# Antibody mutations at a helix and sheet edge of bacterial acylphosphatase

The binder, an antibody Fv, covered a patch of bacterial acylphosphatase where a helix lies beside the strands of a sheet. The patch is rich in acidic residues, interspersed with lysines and hydrophobic side chains.

Target sequence: MQHVHLLVKGRVQGVGFRFSAQQKAKEFNITGWVRNRNDGSVEIEAEGQDEDMTSFIEAIKQGPSPYAKITDVDIDEASTLEGYKAFDIK

Starting binder: VH: EVQLVQSGAEVKKPGASVKVSCKASGYLFKFFSYHWVRQAPGQGLEWIGGIDIYNGETVYRRKFQGRVTMTADTSTSTVYMELSSLRSEDTAVYYCARQTNSVGLLVWGQGTLVTVSS VL: DVQVTQSPSSLSASVGDRVTITCRSSQSLIDINGLNKLSWYLHKPGKAPQLLIYEGTYRFSGVPDRFSGSGSGTDFTLTISSLQPEDFATYYCMQYVSTPLTFGQGTKVEIK

Computed backbone of the complex, before any changes:
Amino acid sequence: MQHVHLLVKGRVQGVGFRFSAQQKAKEFNITGWVRNRNDGSVEIEAEGQDEDMTSFIEAIKQGPSPYAKITDVDIDEASTLEGYKAFDIK
Amino acid sequence: EVQLVQSGAEVKKPGASVKVSCKASGYLFKFFSYHWVRQAPGQGLEWIGGIDIYNGETVYRRKFQGRVTMTADTSTSTVYMELSSLRSEDTAVYYCARQTNSVGLLVWGQGTLVTVSS
Amino acid sequence: DVQVTQSPSSLSASVGDRVTITCRSSQSLIDINGLNKLSWYLHKPGKAPQLLIYEGTYRFSGVPDRFSGSGSGTDFTLTISSLQPEDFATYYCMQYVSTPLTFGQGTKVEIK
């Protein structure tokens, strides 16, 4: 069971990214949330099993929305679980 | 916490090769880039090259091109640097480090002393 | 390639002194997302480099408050507000906007 924080940079707001990320989270049994930041990036909190998390991060890096253009994904591993129950759009 | 543990010190003769390993803890090894930096006695830090595990791409500093090879084994979460045609000026402490885009080189291995002498 | 140059190459100071080290880049270190990609490291013999400052100005967790970073674009400064005996070390800036990653030449801080 892993907890990661993702900061997604590029043309990632206003392109259906958050909805697409939520759909990928459901597909891979990931809980957490996604939100737009004022600097134009998208922030994701994600919790899930090791292999599911790997699949989720790959989907995010490949661009879950066809209109997004991702220039970087910063990944930070957290040491403790928050215990998220669903994957919310904020 | 992610840790990088490097292989032990090496003593080599001129003309030989050395292969240094760097084992990463944690589960997300494949999503990061790893870099090698050395410090020769009395010198500053010198970047040698890096490997992006996710796409398999390597980049080497021009002065090492042709003598250095960086590889990775995802199954053991280990990166390797092999330096060939060793010279006495290659005597240095060699560090591996993991890059993040926001912080740069945050996590460093403990260093591996490579001594090249006749 | 992006070159970074530190000044001074060495200095001697007393405990309690304010120390300033500069790092200048041949190109802007602001990335596509508007962030400065410059870090400062402390390096002591026999130990791995320690991160002090990232993205030009942010103090890494656990780094004492006497360390601060400032600047943007091409000009950056590391300041130690009140030098302590444990601050004897060599300091490096490093740019990470593009490969090859490049370090400054280092600044050796010696305690008088």

All structures and effects came from comparing predicted models of the interface, and none was measured. Numbering is sequential along each chain. Binder residues are marked heavy-chain or light-chain, and all others belong to the target. Each round began from the incumbent, the best design up to that point.

## 1. Heavy-chain position 101

Mutating heavy-chain asparagine 101 to tyrosine made no appreciable difference to the prediction, and the starting design remained the incumbent. In CDR-H3, the asparagine had hydrogen-bonded to Asp72. The tyrosine instead lay against Lys9 and Asp72 and made a backbone hydrogen bond to Asp74, apparently an even trade.

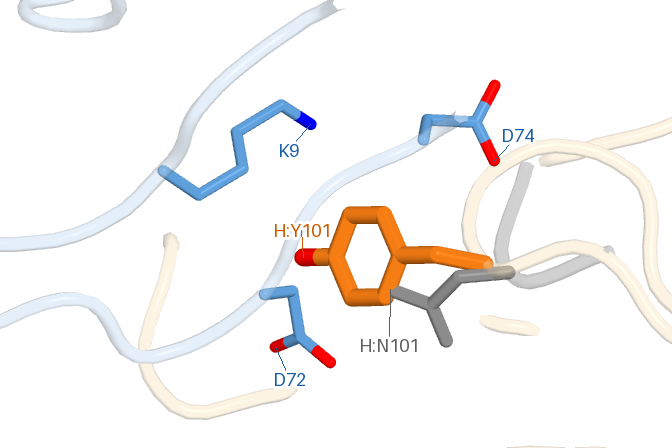
Heavy-chain asparagine 101 (gray) to tyrosine (orange), with the target's Lys9, Asp72 and Asp74 in blue. Dashes in these pictures mark polar contacts in a single prediction; the text goes by what most predictions agree on, which may be fewer bonds.

## 2. Heavy-chain positions 54 and 101

Heavy-chain tyrosine 54 to asparagine, with heavy-chain asparagine 101 to proline, was computed to be neutral and was not kept. The CDR-H2 mutation gave up contact with Glu58 and Lys61, while the proline touched Asp72 and Asp74 without hydrogen bonding. Heavy-chain Arg98 lost its salt bridge to Glu77, but new hydrogen bonds elsewhere, to Glu77 and Lys9, may have compensated.

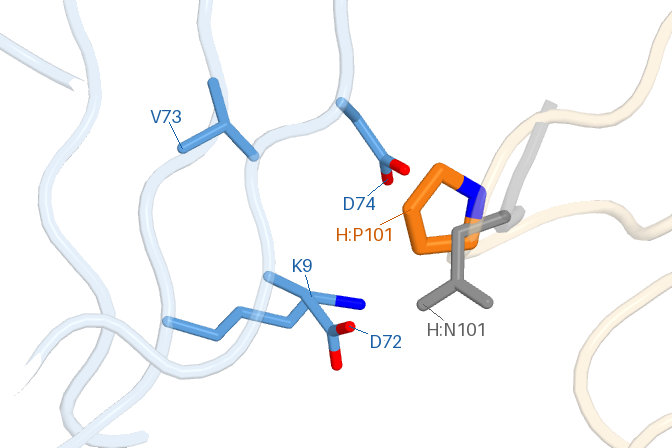
Heavy-chain asparagine 101 to proline, with Lys9, Asp72, Val73 and Asp74.

## 3. Heavy-chain position 101

Heavy-chain asparagine 101 to serine was favored by the calculation and gave a new incumbent. The serine kept a hydrogen bond to Asp72 and added side-chain and backbone bonds to Asp74. Since tyrosine had also made the backbone bond, the gain probably came from a small hydroxyl group reaching both carboxylates.

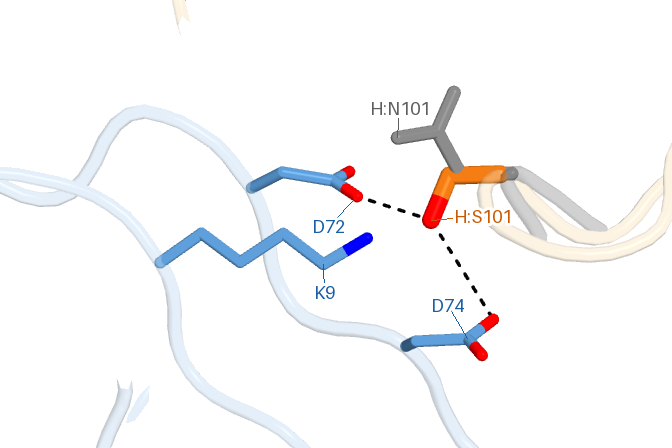
Heavy-chain asparagine 101 to serine, with Lys9, Asp72 and Asp74.

## 4. Light-chain position 33

With light-chain asparagine 33 to glutamate, the design was expected to be a weaker binder and was set aside. This CDR-L1 residue still touched Lys9 and gained a salt bridge to it, but lost its hydrogen bond to Thr71. The ion pair may not have repaid the cost of leaving Thr71 and bringing a carboxylate toward an acidic strand.

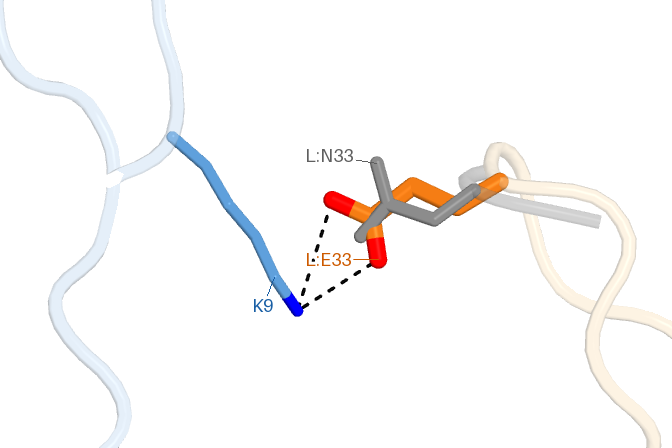
Light-chain asparagine 33 to glutamate near Lys9, with the old binder overlaid on the new pose.

## 5. Light-chain position 35

The predicted effect of light-chain leucine 35 to aspartate was strongly negative, so the incumbent stood. The leucine had rested against Lys9, whereas the variant could not be placed reliably on the target. Exchanging a nonpolar contact for a charge may have been costly in this background, but the contacts could not establish why.

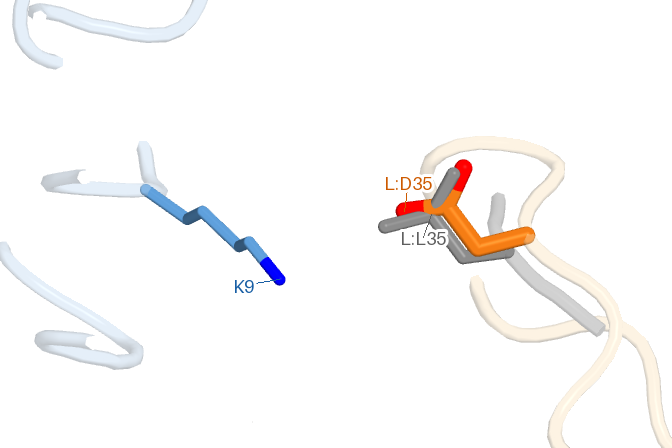
Light-chain leucine 35 to aspartate near Lys9, with the variant overlaid on the earlier pose.

## 6. Light-chain position 55

Light-chain glutamate 55 to aspartate left predicted binding about the same and was not adopted. The shorter CDR-L2 side chain no longer formed a salt bridge with Lys9, and CDR-H3 lost some hydrogen bonding to Asp74 while gaining packing there. The Lys9 bridge therefore seemed dispensable.

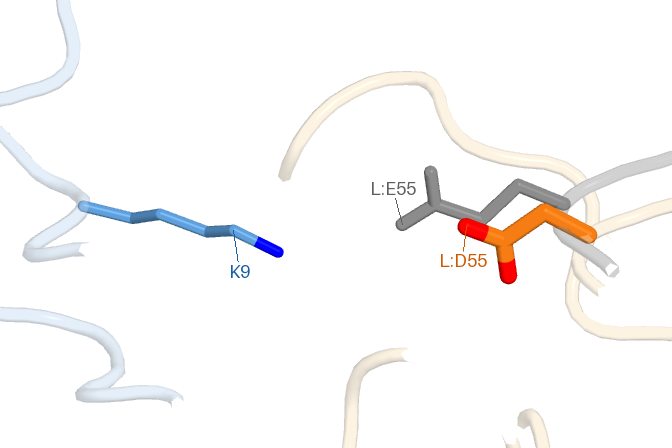
Light-chain glutamate 55 to aspartate, with Lys9.

## 7. Light-chain position 99

The calculation was indifferent to light-chain threonine 99 to glutamate, and the threonine stayed. Neither side chain made lasting contact with the target from this CDR-L3 position, which likely explained the tolerance.

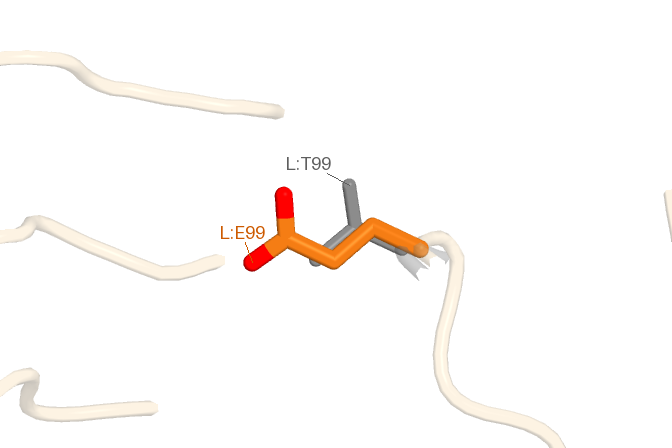
Light-chain threonine 99 to glutamate, with no target residue near enough to draw.

## 8. Heavy-chain positions 27 and 31

Heavy-chain tyrosine 27 to leucine and heavy-chain phenylalanine 31 to tryptophan were together strongly disfavored by the calculation and dropped. In CDR-H1, the tyrosine had touched Gln2 and Asp50, and the phenylalanine had nestled among the helix residues Thr54, Ile57, Glu58 and Lys61 and the strand residue Ile75. The variant had no dependable binding geometry. Tryptophan may have been too bulky, although neither mutation was tested alone.

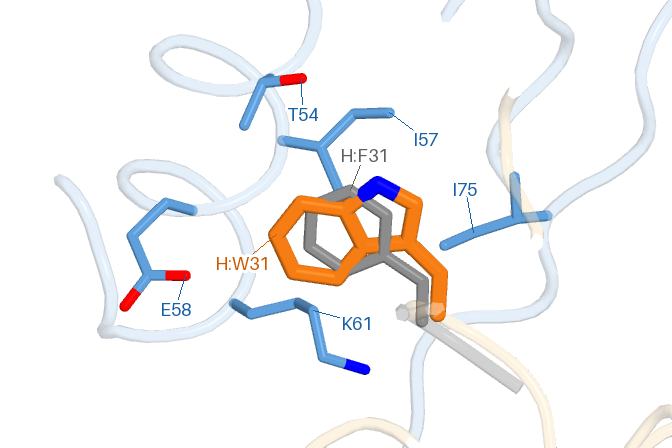
Heavy-chain phenylalanine 31 to tryptophan, with Thr54, Ile57, Glu58, Lys61 and Ile75.

## 9. Heavy-chain positions 27 and 31

Combining heavy-chain tyrosine 27 to glutamine with heavy-chain phenylalanine 31 to histidine was expected to give a much weaker binder, and neither was retained. The same packing was at stake, and the modelled complex was again uncertain. Polar histidine plausibly suited Ile57 and Ile75 poorly, but losing the tyrosine could also have been responsible.

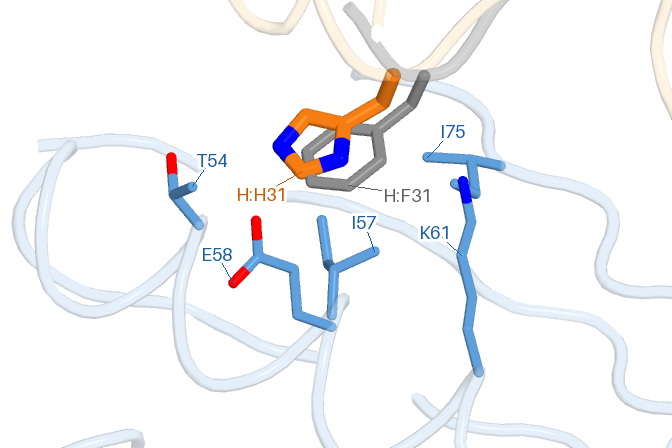
Heavy-chain phenylalanine 31 to histidine, with Thr54, Ile57, Glu58, Lys61 and Ile75.

## 10. Heavy-chain position 54

Heavy-chain tyrosine 54 to glutamate had a negative predicted effect and was rejected. A salt bridge to Lys61 replaced the ring's packing against Glu58 and Lys61 and its hydrogen bond to Glu58. Because removing the ring had been tolerated in round 2, albeit alongside another mutation, repulsion from Glu58 was a plausible cause.

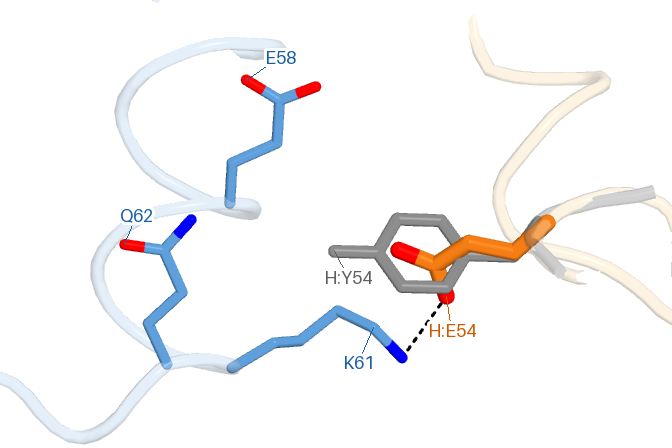
Heavy-chain tyrosine 54 to glutamate, with Glu58, Lys61 and Gln62.

## 11. Heavy-chain position 102 and light-chain position 37

Heavy-chain serine 102 to tyrosine, paired with light-chain lysine 37 to aspartate, was heavily disfavored in the prediction and discarded. The serine had hydrogen-bonded to Asp74, and the lysine had sat near the similarly charged Lys9. Any relief of that repulsion did not produce a credible complex, so the loss could not be traced to either mutation.

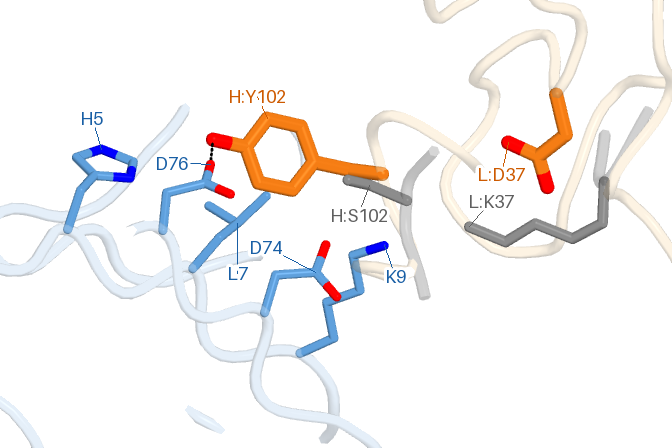
Heavy-chain serine 102 to tyrosine and light-chain lysine 37 to aspartate, with His5, Leu7, Lys9, Asp74 and Asp76.

## 12. Heavy-chain position 100

With heavy-chain threonine 100 to arginine, the design was expected to be a much stronger binder and became the incumbent. The threonine had only grazed Asp74 and Ile75. The arginine lay along Asp74 and Asp76 and formed salt bridges with both. Alternate residues of a strand point the same way, which probably let a long, positive side chain engage the pair. Heavy-chain Ser101 lost its backbone bond to Asp74, apparently an affordable cost.

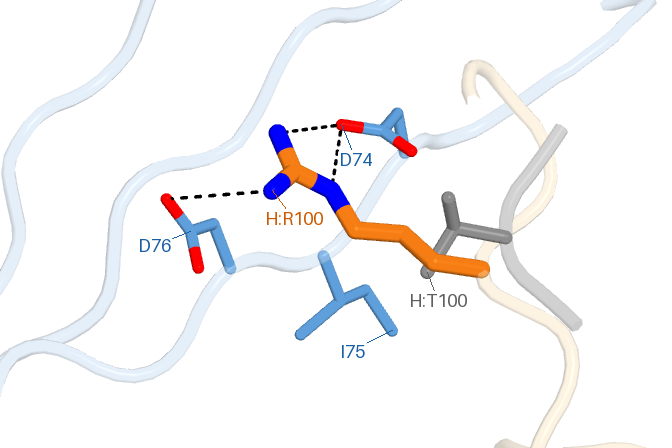
Heavy-chain threonine 100 to arginine, with Asp74, Ile75 and Asp76.

## 13. Heavy-chain positions 31 and 32

Heavy-chain phenylalanine 31 to isoleucine plus heavy-chain phenylalanine 32 to tyrosine came out level in the calculation, leaving the incumbent in place. The isoleucine preserved packing with Thr54, Ile57 and Ile75 and made a backbone hydrogen bond to Lys61. The tyrosine exchanged contact with Ile75 for a hydrogen bond to Glu77, and heavy-chain Lys30 lost its bridge to Glu58. Keeping the hydrophobic site filled may have made these shifts tolerable.

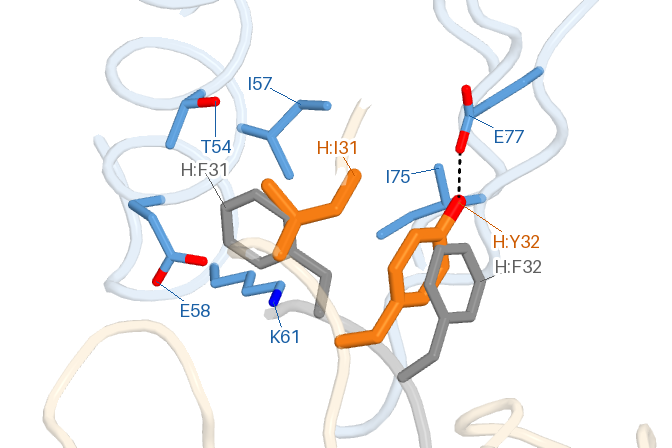
Heavy-chain phenylalanine 31 to isoleucine and phenylalanine 32 to tyrosine, with Thr54, Ile57, Lys61, Ile75 and Glu77.

## 14. Heavy-chain position 28 and light-chain position 37

For heavy-chain leucine 28 to tyrosine with light-chain lysine 37 to tryptophan, the predicted effect was sharply negative, and both were dropped. The tyrosine kept the leucine's contacts with Ile57 and Glu77, reached Val4 and Met53, and hydrogen-bonded to Gln2. The tryptophan removed the charge near Lys9 but found no stable partner. Meanwhile heavy-chain Ser102 lost its hold on Asp74, which may have outweighed the added contacts.

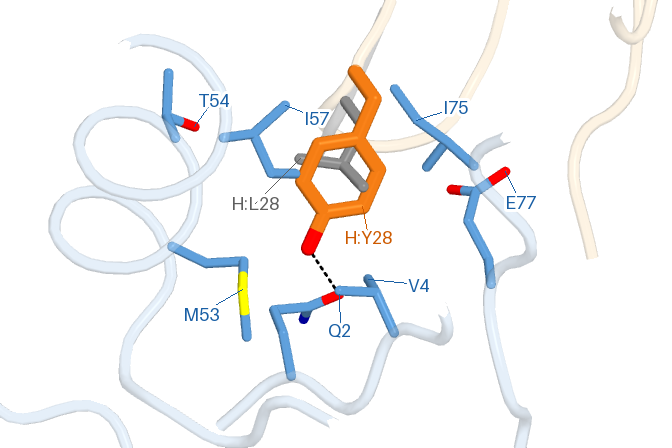
Heavy-chain leucine 28 to tyrosine, with Gln2, Val4, Met53, Ile57 and Glu77.

## 15. Heavy-chain position 102 and light-chain position 35

Heavy-chain serine 102 to arginine and light-chain leucine 35 to threonine had a positive predicted effect, and both entered the incumbent. The arginine gave up the serine's side-chain hydrogen bond to Asp74, kept the backbone bond and packing, and extended to Leu7. The threonine only brushed Lys9, where the leucine had packed. Extra reach and positive charge near the acidic strand could explain the gain, but neither mutation was isolated.

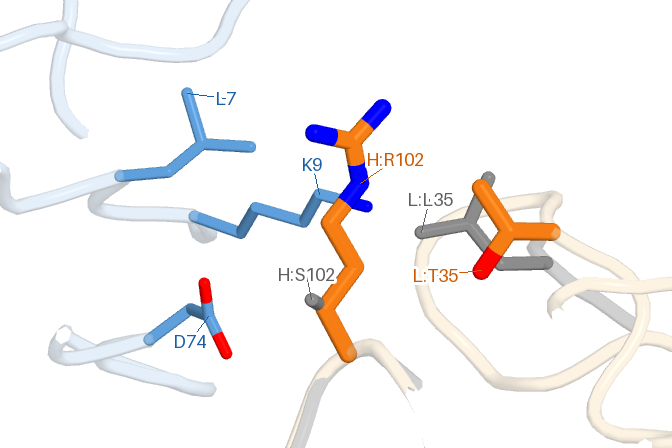
Heavy-chain serine 102 to arginine and light-chain leucine 35 to threonine, with Leu7, Lys9 and Asp74.

## 16. Heavy-chain position 30 and light-chain position 33

Heavy-chain lysine 30 to arginine with light-chain asparagine 33 to phenylalanine was predicted to bind about as well as the incumbent, which stayed. The arginine maintained the salt bridge to Glu58. The phenylalanine leaned on Lys9 and Thr71, perhaps making up for the lost hydrogen bond to Thr71. Light-chain Glu55 lost its bridge to Lys9, again without a net penalty.

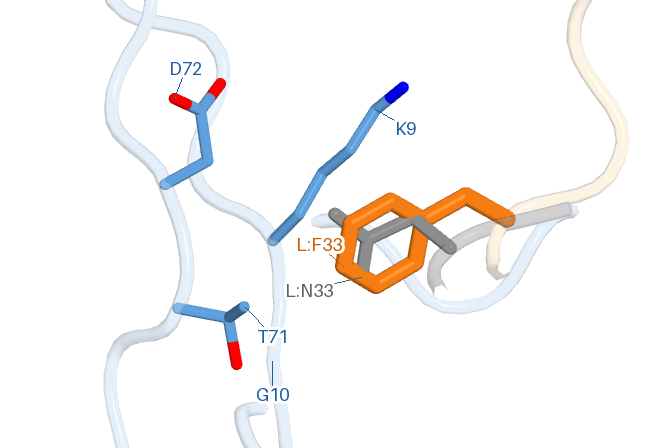
Light-chain asparagine 33 to phenylalanine, with Lys9, Gly10, Thr71 and Asp72.

## 17. Light-chain position 35

Light-chain threonine 35 to aspartate had essentially no computed effect and was not carried forward. A glancing contact with Lys9 became a salt bridge, and light-chain Lys37 no longer sat near Lys9, but heavy-chain Tyr54 lost contact with Glu58. The same aspartate had been very costly in round 5. Possibly the CDR-H3 arginines now anchored the complex well enough to accommodate it.

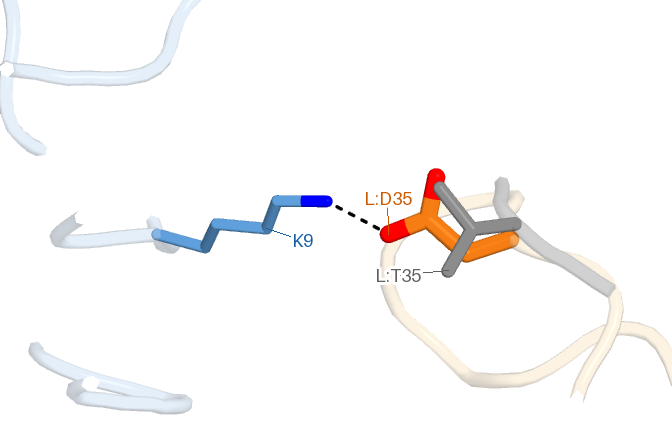
Light-chain threonine 35 to aspartate, with Lys9.

## 18. Heavy-chain positions 28 and 100

Heavy-chain leucine 28 to valine together with heavy-chain arginine 100 to asparagine was expected to make a far weaker binder and was rejected. No trustworthy placement emerged. Losing the salt bridges to Asp74 and Asp76 was a likely cause, given round 12, though the shorter valine may also have fallen short of Ile57 and Glu77.

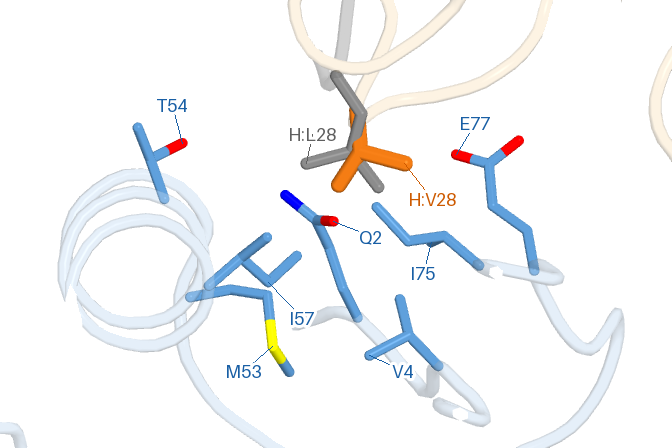
Heavy-chain leucine 28 to valine, with Val4, Met53, Ile57, Ile75 and Glu77.

## The final design and what the target wants

The incumbent from round 15 was the best design and was expected to be a much stronger binder than the start. It carried heavy-chain threonine 100 to arginine, asparagine 101 to serine and serine 102 to arginine, plus light-chain leucine 35 to threonine.

Final binder: VH: EVQLVQSGAEVKKPGASVKVSCKASGYLFKFFSYHWVRQAPGQGLEWIGGIDIYNGETVYRRKFQGRVTMTADTSTSTVYMELSSLRSEDTAVYYCARQRSRVGLLVWGQGTLVTVSS VL: DVQVTQSPSSLSASVGDRVTITCRSSQSLIDINGTNKLSWYLHKPGKAPQLLIYEGTYRFSGVPDRFSGSGSGTDFTLTISSLQPEDFATYYCMQYVSTPLTFGQGTKVEIK

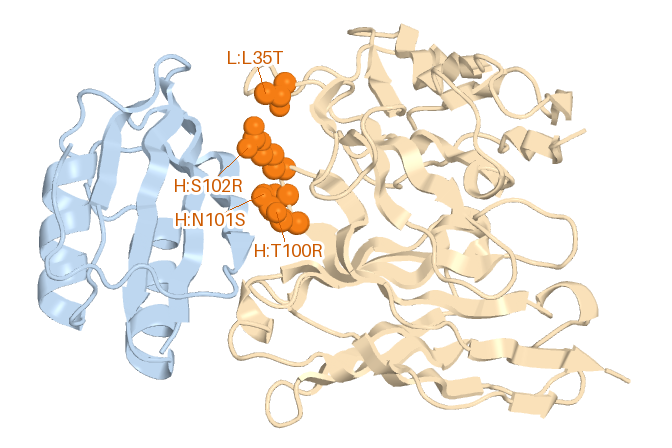
The final complex, with the target pale blue, the binder pale orange and the side chains changed from the start as orange spheres.

Above all, the predictions favored positive charge and hydrogen-bond donors along the acidic strand. That meant heavy-chain Arg100 across Asp74 and Asp76, and the small heavy-chain Ser101 between Asp72 and Asp74. Heavy-chain Arg102 was supported only as part of a pair, and heavy-chain Arg98, which bridged to Glu77, was never varied.

Around Ile57 and Ile75, they favored moderately sized hydrophobic side chains, namely heavy-chain Leu28 and Phe31 (or isoleucine in place of the latter), flanked by heavy-chain Tyr27. All of that evidence came from paired mutations. Glu58 accepted lysine or arginine at heavy-chain position 30, with heavy-chain Tyr54 alongside.

The calculations argued against adding acids to pair with Lys9 or Lys61, which never helped even when a salt bridge formed. They also disfavored the pairs that put a larger or more polar ring at heavy-chain position 31, resized heavy-chain Leu28, or replaced heavy-chain Arg100 or light-chain Lys37.